The target was a PemK-like protein from Corynebacterium.

Target sequence: MIRSWRAHDGATNEPPHAKHRLDRRRRDTSALDQGLDLLNERLGNTSEKLSDLPVAHIEVIPTATMSRNIFYAPDMDGQAESGEVVWFSPPTDPPQERSMLVVGRDRHEVLGLLISANENHTDDEDWLPIGSGEWQASGTPCWVRLDKVLSIPEDNVRRRGTLFPPRRFERIADSLRKRFDWS

Starting binder: QSNWFLLLDLSKKEARDFAELYEAFKNGDEEILSKYSSKRKEEIGKLFKKIFPGDSEYEYFKKIDFGKR

All structures and binding outcomes described here were computed, not measured.

## Trial 1: D9Q/K35E/L47I/K68P

The predicted effect of D9Q/K35E/L47I/K68P on the starting design was positive, and all four mutations were carried forward. In binder helix 1, Gln9 gave up the aspartate's salt bridges to target Arg42 and Arg98 but kept its backbone hydrogen bonds to Asn118 and His121. Binder Ile47 lost contact with target Leu39, and binder Glu35 only grazed the target. Loop residue Pro68 settled against target Pro62 and gained a backbone hydrogen bond to Lys148. Proline may have steadied the binder's tail, though its contribution was not isolated.

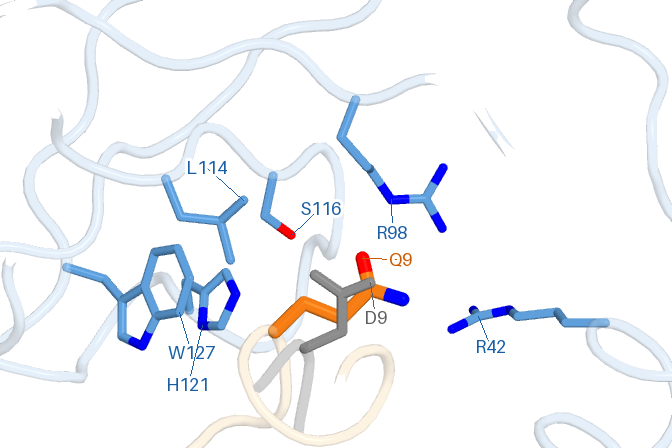
D9Q, with the old side chain in gray, the new one in orange, and target Arg42, Arg98, Ser116 and His121 in blue. Dashes in these pictures mark polar contacts in a single prediction; the discussion ignores those that don't recur across predictions.

## Trial 2: S2I

S2I was inferior by the score to the best design so far and was dropped. In the binder's N-terminal loop, serine had brushed target Pro91 and Thr92, whereas isoleucine brushed only Pro91. The binder shifted, and its Phe5 lost contact with target Leu150, suggesting that the branched side chain disturbed packing elsewhere.

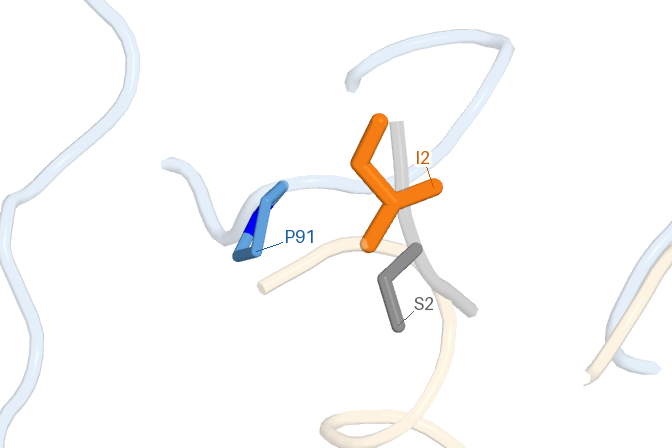
S2I beside target Pro91.

## Trial 3: I64L

With I64L the modelled interaction got weaker, so isoleucine stayed. Leu64, in binder helix 5, kept the contact with target Val60 and the backbone hydrogen bond to Lys148 but no longer packed against that lysine. Binder Asp65 and Arg69 lost their salt bridges, and Pro68 its hydrogen bond. Isoleucine's shape probably helped position the tail.

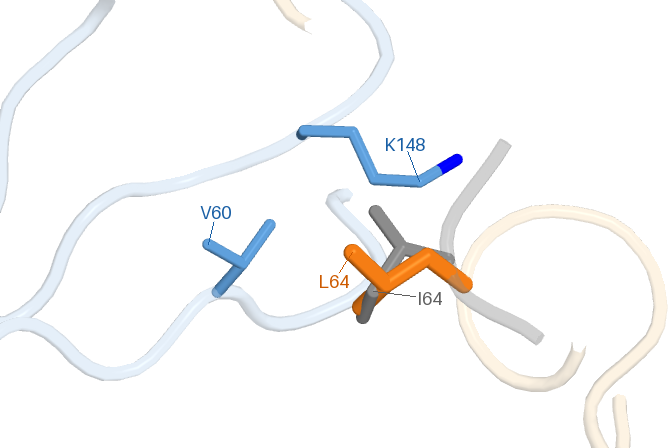
I64L with target Val60 and Lys148.

## Trial 4: S11P/D65V/P68S

S11P/D65V/P68S was predicted to be strongly deleterious and was discarded. Val65, in binder helix 5, could not replace the aspartate's salt bridge to target Arg145, and binder Ser68 only skimmed target Pro62 and Lys148. Binder loop position 11 switched its contact from target Asn120 to His121. Either a looser tail or an altered loop could explain the result.

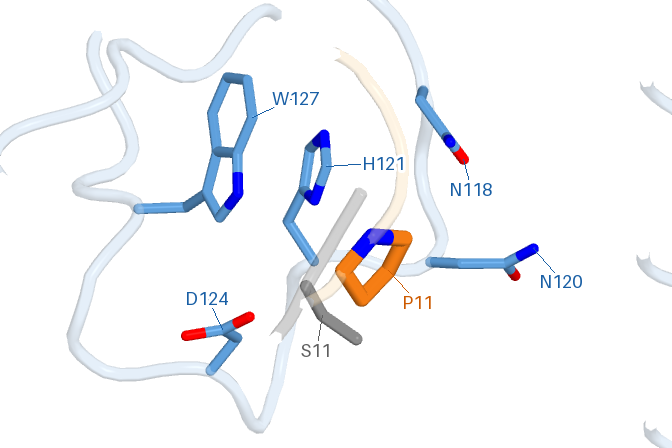
S11P near target Asn118, Asn120 and His121.

## Trial 5: S34A/I51L/F61Y

S34A/I51L/F61Y was superior by the score and became the best design so far. In binder helix 4, Leu51 kept the isoleucine's contact with target Leu43 but not with Leu39. Binder positions 34 and 61, in helices 3 and 5, had no stable target contact before or after, and Ile64 lost its backbone hydrogen bond. These contacts did not explain the gain.

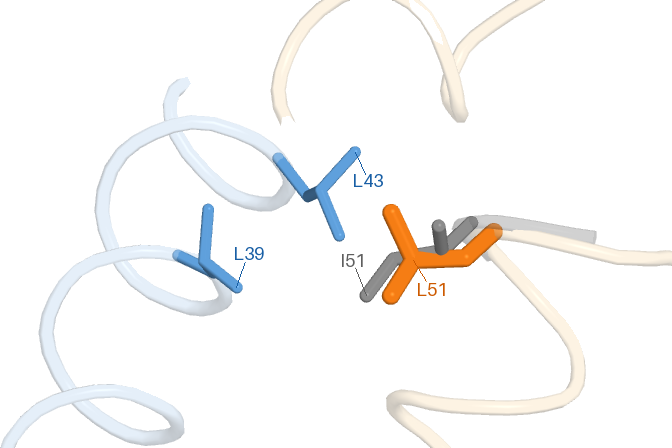
I51L next to target Leu39 and Leu43.

## Trial 6: S2I/L6Y/E35K/R40E

S2I/L6Y/E35K/R40E was predicted to be roughly neutral and was not adopted. Reversing the charge at position 40, in binder helix 4, removed salt bridges to target Asp33 and Asp37. Binder Lys35 lost the glutamate's hydrogen bond to target Thr29, binder Tyr6 lost target Leu43, and binder Ile2 met target Asp93 instead of Pro91 in a shifted pose. Why these losses cost so little was unclear.

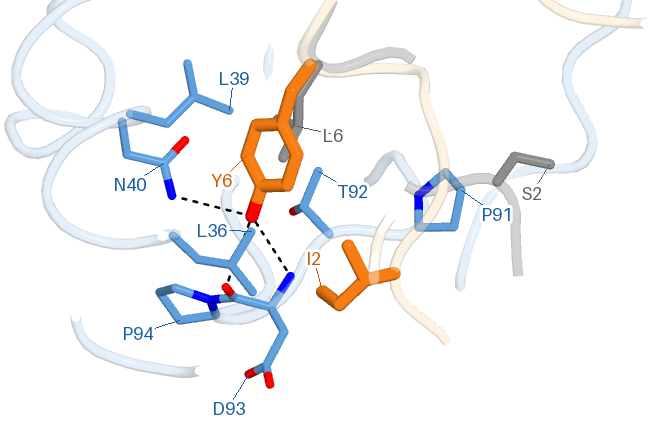
L6Y and S2I near target Leu39, Pro91, Thr92 and Asp93, with the old binder laid onto the new pose.

## Trial 7: L6M/L8P/L10F/D65W

The predicted effect of L6M/L8P/L10F/D65W was strongly negative, and the set was dropped. The variant could not be placed reliably, leaving its contacts unknown. Previously, binder Leu8 had made a backbone hydrogen bond to target Arg145, and binder Asp65 a salt bridge to the same residue. Proline may have distorted helix 1, and tryptophan lacks the charge for that bridge.

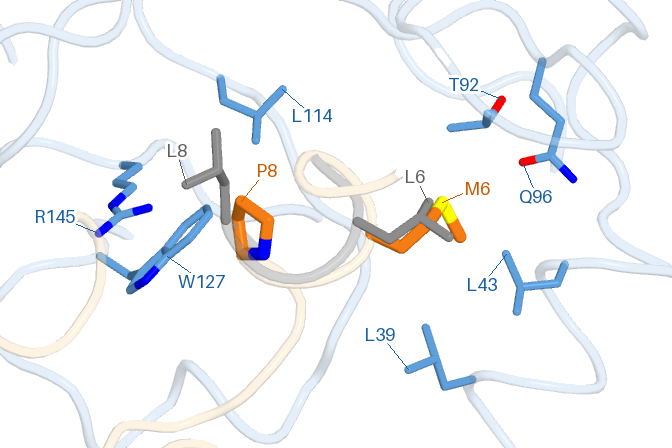
L8P and L6M with target Leu43, Thr92 and Arg145.

## Trial 8: Q9E/E14S/R69K

Q9E/E14S/R69K was far inferior by the score and was not kept. No dependable pose emerged. Glu14, in binder helix 2, had hydrogen-bonded to target Asn118 and Asn120, which serine may be too short to reach. The binder's terminal Arg69 had paired with target Asp126 and lain against Phe180. Lysine keeps that charge but lacks arginine's flat guanidinium group.

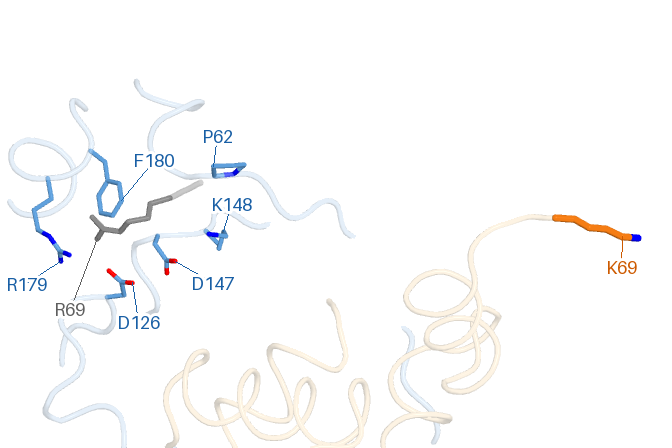
R69K near target Asp126, Asp147 and Phe180, with the variant laid onto the earlier pose.

## Trial 9: E35I/R40K/R69H

The modelled interaction got much weaker with E35I/R40K/R69H, which was rejected. Its placement was uncertain. Binder Glu35, in helix 3, had hydrogen-bonded to target Thr29, and both arginines had formed salt bridges with target aspartates. Isoleucine has no polar side-chain group and histidine is mostly uncharged, so lost polar pairing was a plausible cause.

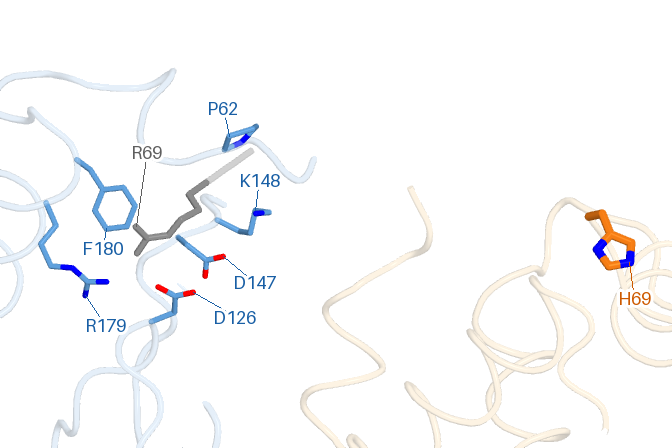
R69H near target Asp126, Arg179 and Phe180, overlaid on the earlier pose.

## Trial 10: L10M/E14W/G67R

L10M/E14W/G67R had a large negative predicted effect and was discarded. Binder Trp14 traded the glutamate's hydrogen bonds for packing against target Leu32, Gly35 and Leu36. In the binder's loops, Met10 made only glancing contact and Arg67 nothing stable. The pose moved, and binder Gln9, Pro68 and Arg69 lost backbone hydrogen bonds. The new packing apparently did not repay these losses.

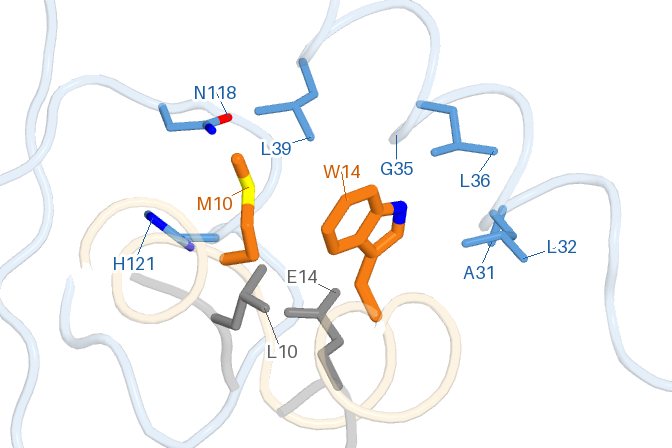
E14W and L10M with target Leu32, Leu36, Asn118 and His121.

## Trial 11: D17S

D17S was predicted to be strongly deleterious, so aspartate stayed. Asp17, in binder helix 2, had rested against target Ile2 and hydrogen-bonded to the backbone of target Arg3. With serine, the binder had no reliable pose. The longer, charged side chain may have helped hold the target's N-terminus.

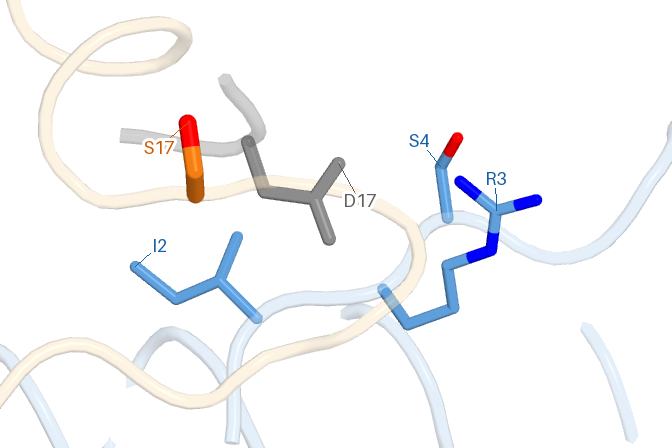
D17S by target Ile2, Arg3 and Ser4, overlaid on the earlier pose.

## Trial 12: L10S/E14L/Y36E/R40N

By the score, L10S/E14L/Y36E/R40N was far inferior to the best design so far and was dropped. Its contacts could not be assigned. The mutations removed the binder's Glu14 carboxylate, the Tyr36 ring that had touched target Thr29, and the charge facing target Asp33 and Asp37. Any of these could have contributed.

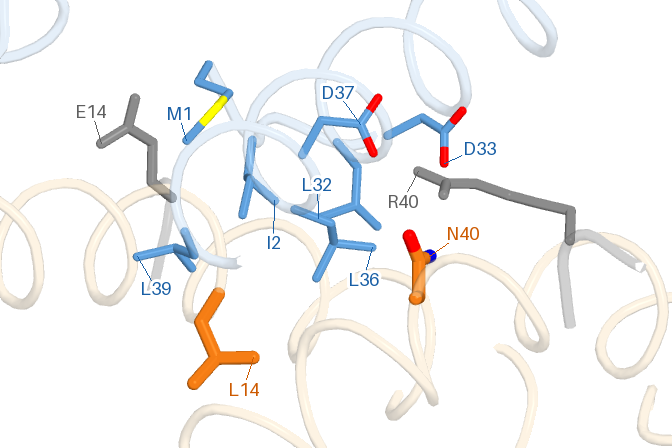
E14L and R40N near target Leu32, Asp33 and Asp37, overlaid on the earlier pose.

## Trial 13: E14Y/F18Y/E20Q

E14Y/F18Y/E20Q, all in binder helix 2, made the modelled interaction much weaker and was rejected. The pose was unresolved. Binder Glu20 had made no lasting target contact, so the likelier causes were losing Glu14's hydrogen bonds or adding a hydroxyl where Phe18 had met the target's nonpolar Leu36.

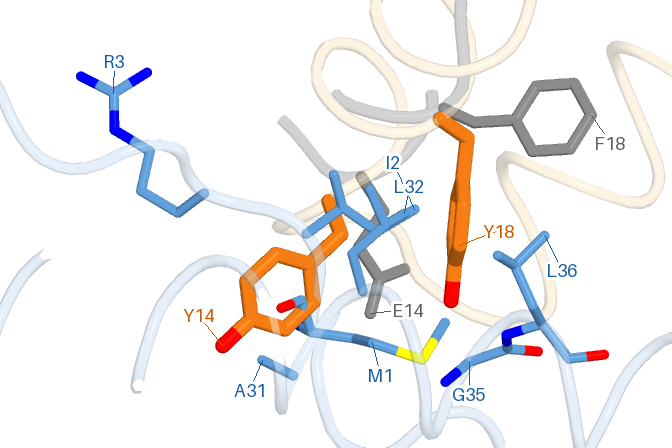
E14Y and F18Y near target Leu32, Gly35 and Leu36, overlaid on the earlier pose.

## Trial 14: N3Q/L7I/Q9N/D65Q

For N3Q/L7I/Q9N/D65Q the predicted effect was negative, and nothing was carried forward. In binder helix 1, Gln3 added packing with target Thr92 and Asp93, and Asn9 added hydrogen bonds to target Arg98 and Ser116. However, binder Ile7 lost the leucine's contact with target Leu39, and binder Gln65 reduced the salt bridge with target Arg145 to a hydrogen bond. The losses seemingly outweighed the gains.

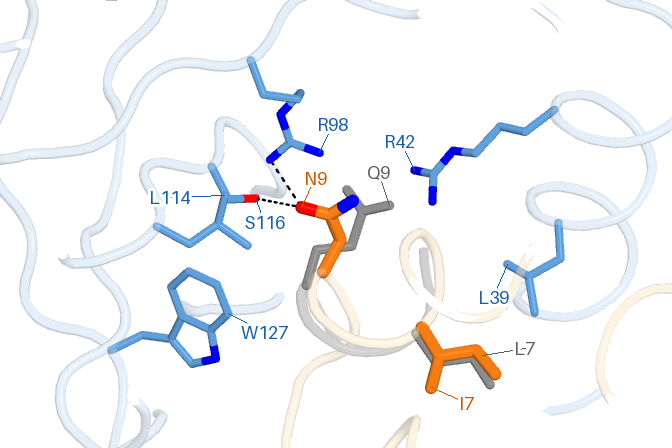
Q9N and L7I with target Leu39, Arg98 and Ser116.

## Trial 15: L6R/F18W/R40N

L6R/F18W/R40N was predicted to be deleterious and was set aside. Binder Arg6 gained hydrogen bonds to target Pro94 and Gln96, and binder Trp18 reached target Leu39 as well as Leu36. Binder Asn40 kept none of the arginine's contacts, while Leu21 and Ile44 came away from target Leu32 and Leu36. The larger ring may have disturbed its neighbours' packing.

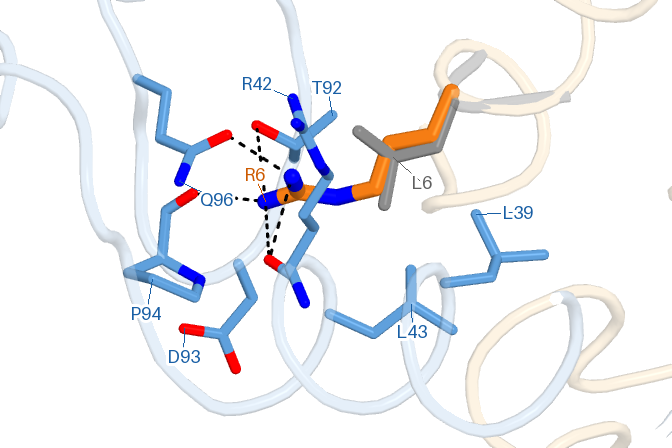
L6R among target Arg42, Leu43, Thr92, Pro94 and Gln96.

## Trial 16: L8A/K13R/E20L/K50F

With L8A/K13R/E20L/K50F the modelled interaction got far weaker, and the set was discarded. No trustworthy pose was found. Binder Leu8 had bonded to target Arg145 through its backbone, which alanine could also do, and Lys50, in binder helix 4, had leaned on target Leu43. Binder positions 13 and 20 had hardly engaged the target, so the contacts offered no clear cause.

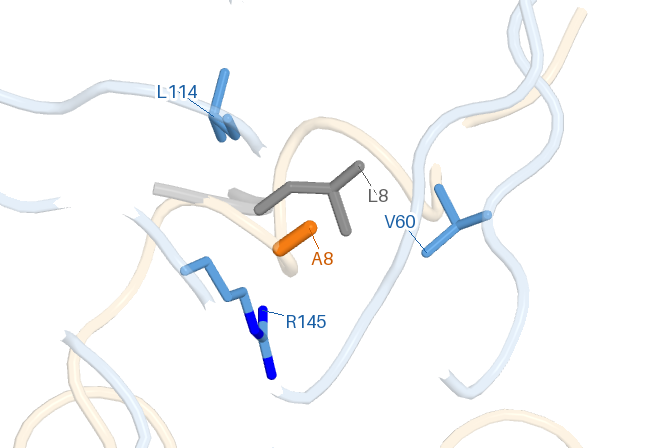
L8A with target Val60, Leu114 and Arg145.

## Trial 17: S2N

S2N was predicted to be beneficial and was kept. Like the serine it replaced, binder Asn2 lay against target Pro91 and shared a backbone hydrogen bond with it. Elsewhere, binder Ile64 regained its backbone hydrogen bond to target Lys148. The local contacts did not explain the benefit, which may have been indirect.

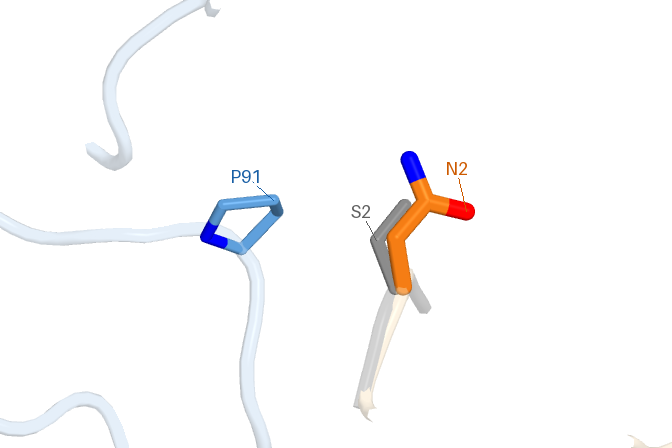
S2N beside target Pro91.

## The resulting design

The best design overall came from trial 17 and carried S2N/D9Q/S34A/K35E/L47I/I51L/F61Y/K68P. It was far superior to the start by the score, and its interface was predicted with confidence.

Final binder: QNNWFLLLQLSKKEARDFAELYEAFKNGDEEILAEYSSKRKEEIGKIFKKLFPGDSEYEYYKKIDFGPR

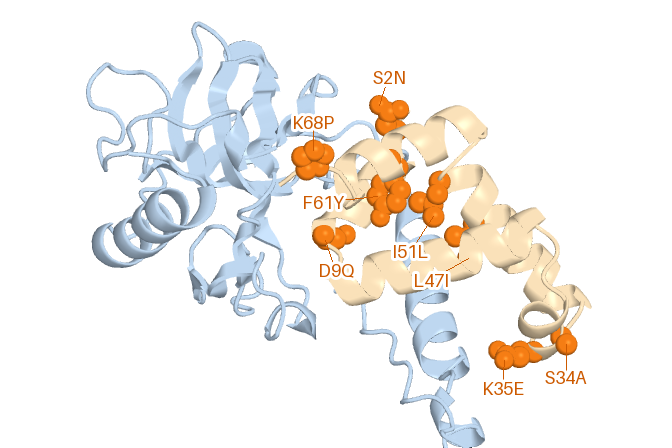
The final complex, with the target in pale blue, the binder in pale orange, and side chains that differ from the start as orange spheres.

## What the predictions favored

The predictions favored nonpolar side chains along the target helix bearing Leu32, Leu36, Leu39 and Leu43, supplied by binder Leu6, Leu7, Phe18, Leu21, Ile44, Ile47 and Leu51. The binder's aromatic Phe5 covered target Ile58, Phe88, Pro90 and Leu150.

Around this packing, the favored design matched charges: binder Lys12 with target Glu125 and Asp126, binder Asp65 with target Arg145, and binder Arg69 with target Asp126. Binder Arg40 paired with target Asp33 and Asp37, although one variant reversed its charge at little net cost. Binder Gln9 and Glu14 hydrogen-bonded around target Asn118, and binder Pro68 fitted against target Pro62.

Single mutations gave the clearest preferences in the binder: asparagine over serine, and serine over isoleucine, at position 2; aspartate over serine at 17; and isoleucine over leucine at 64. The predictions also argued against replacing binder Glu14, Asp65 or Arg69, since every variant that did so was inferior, though each carried other mutations too. New contacts gained at the expense of established ones were generally not favored.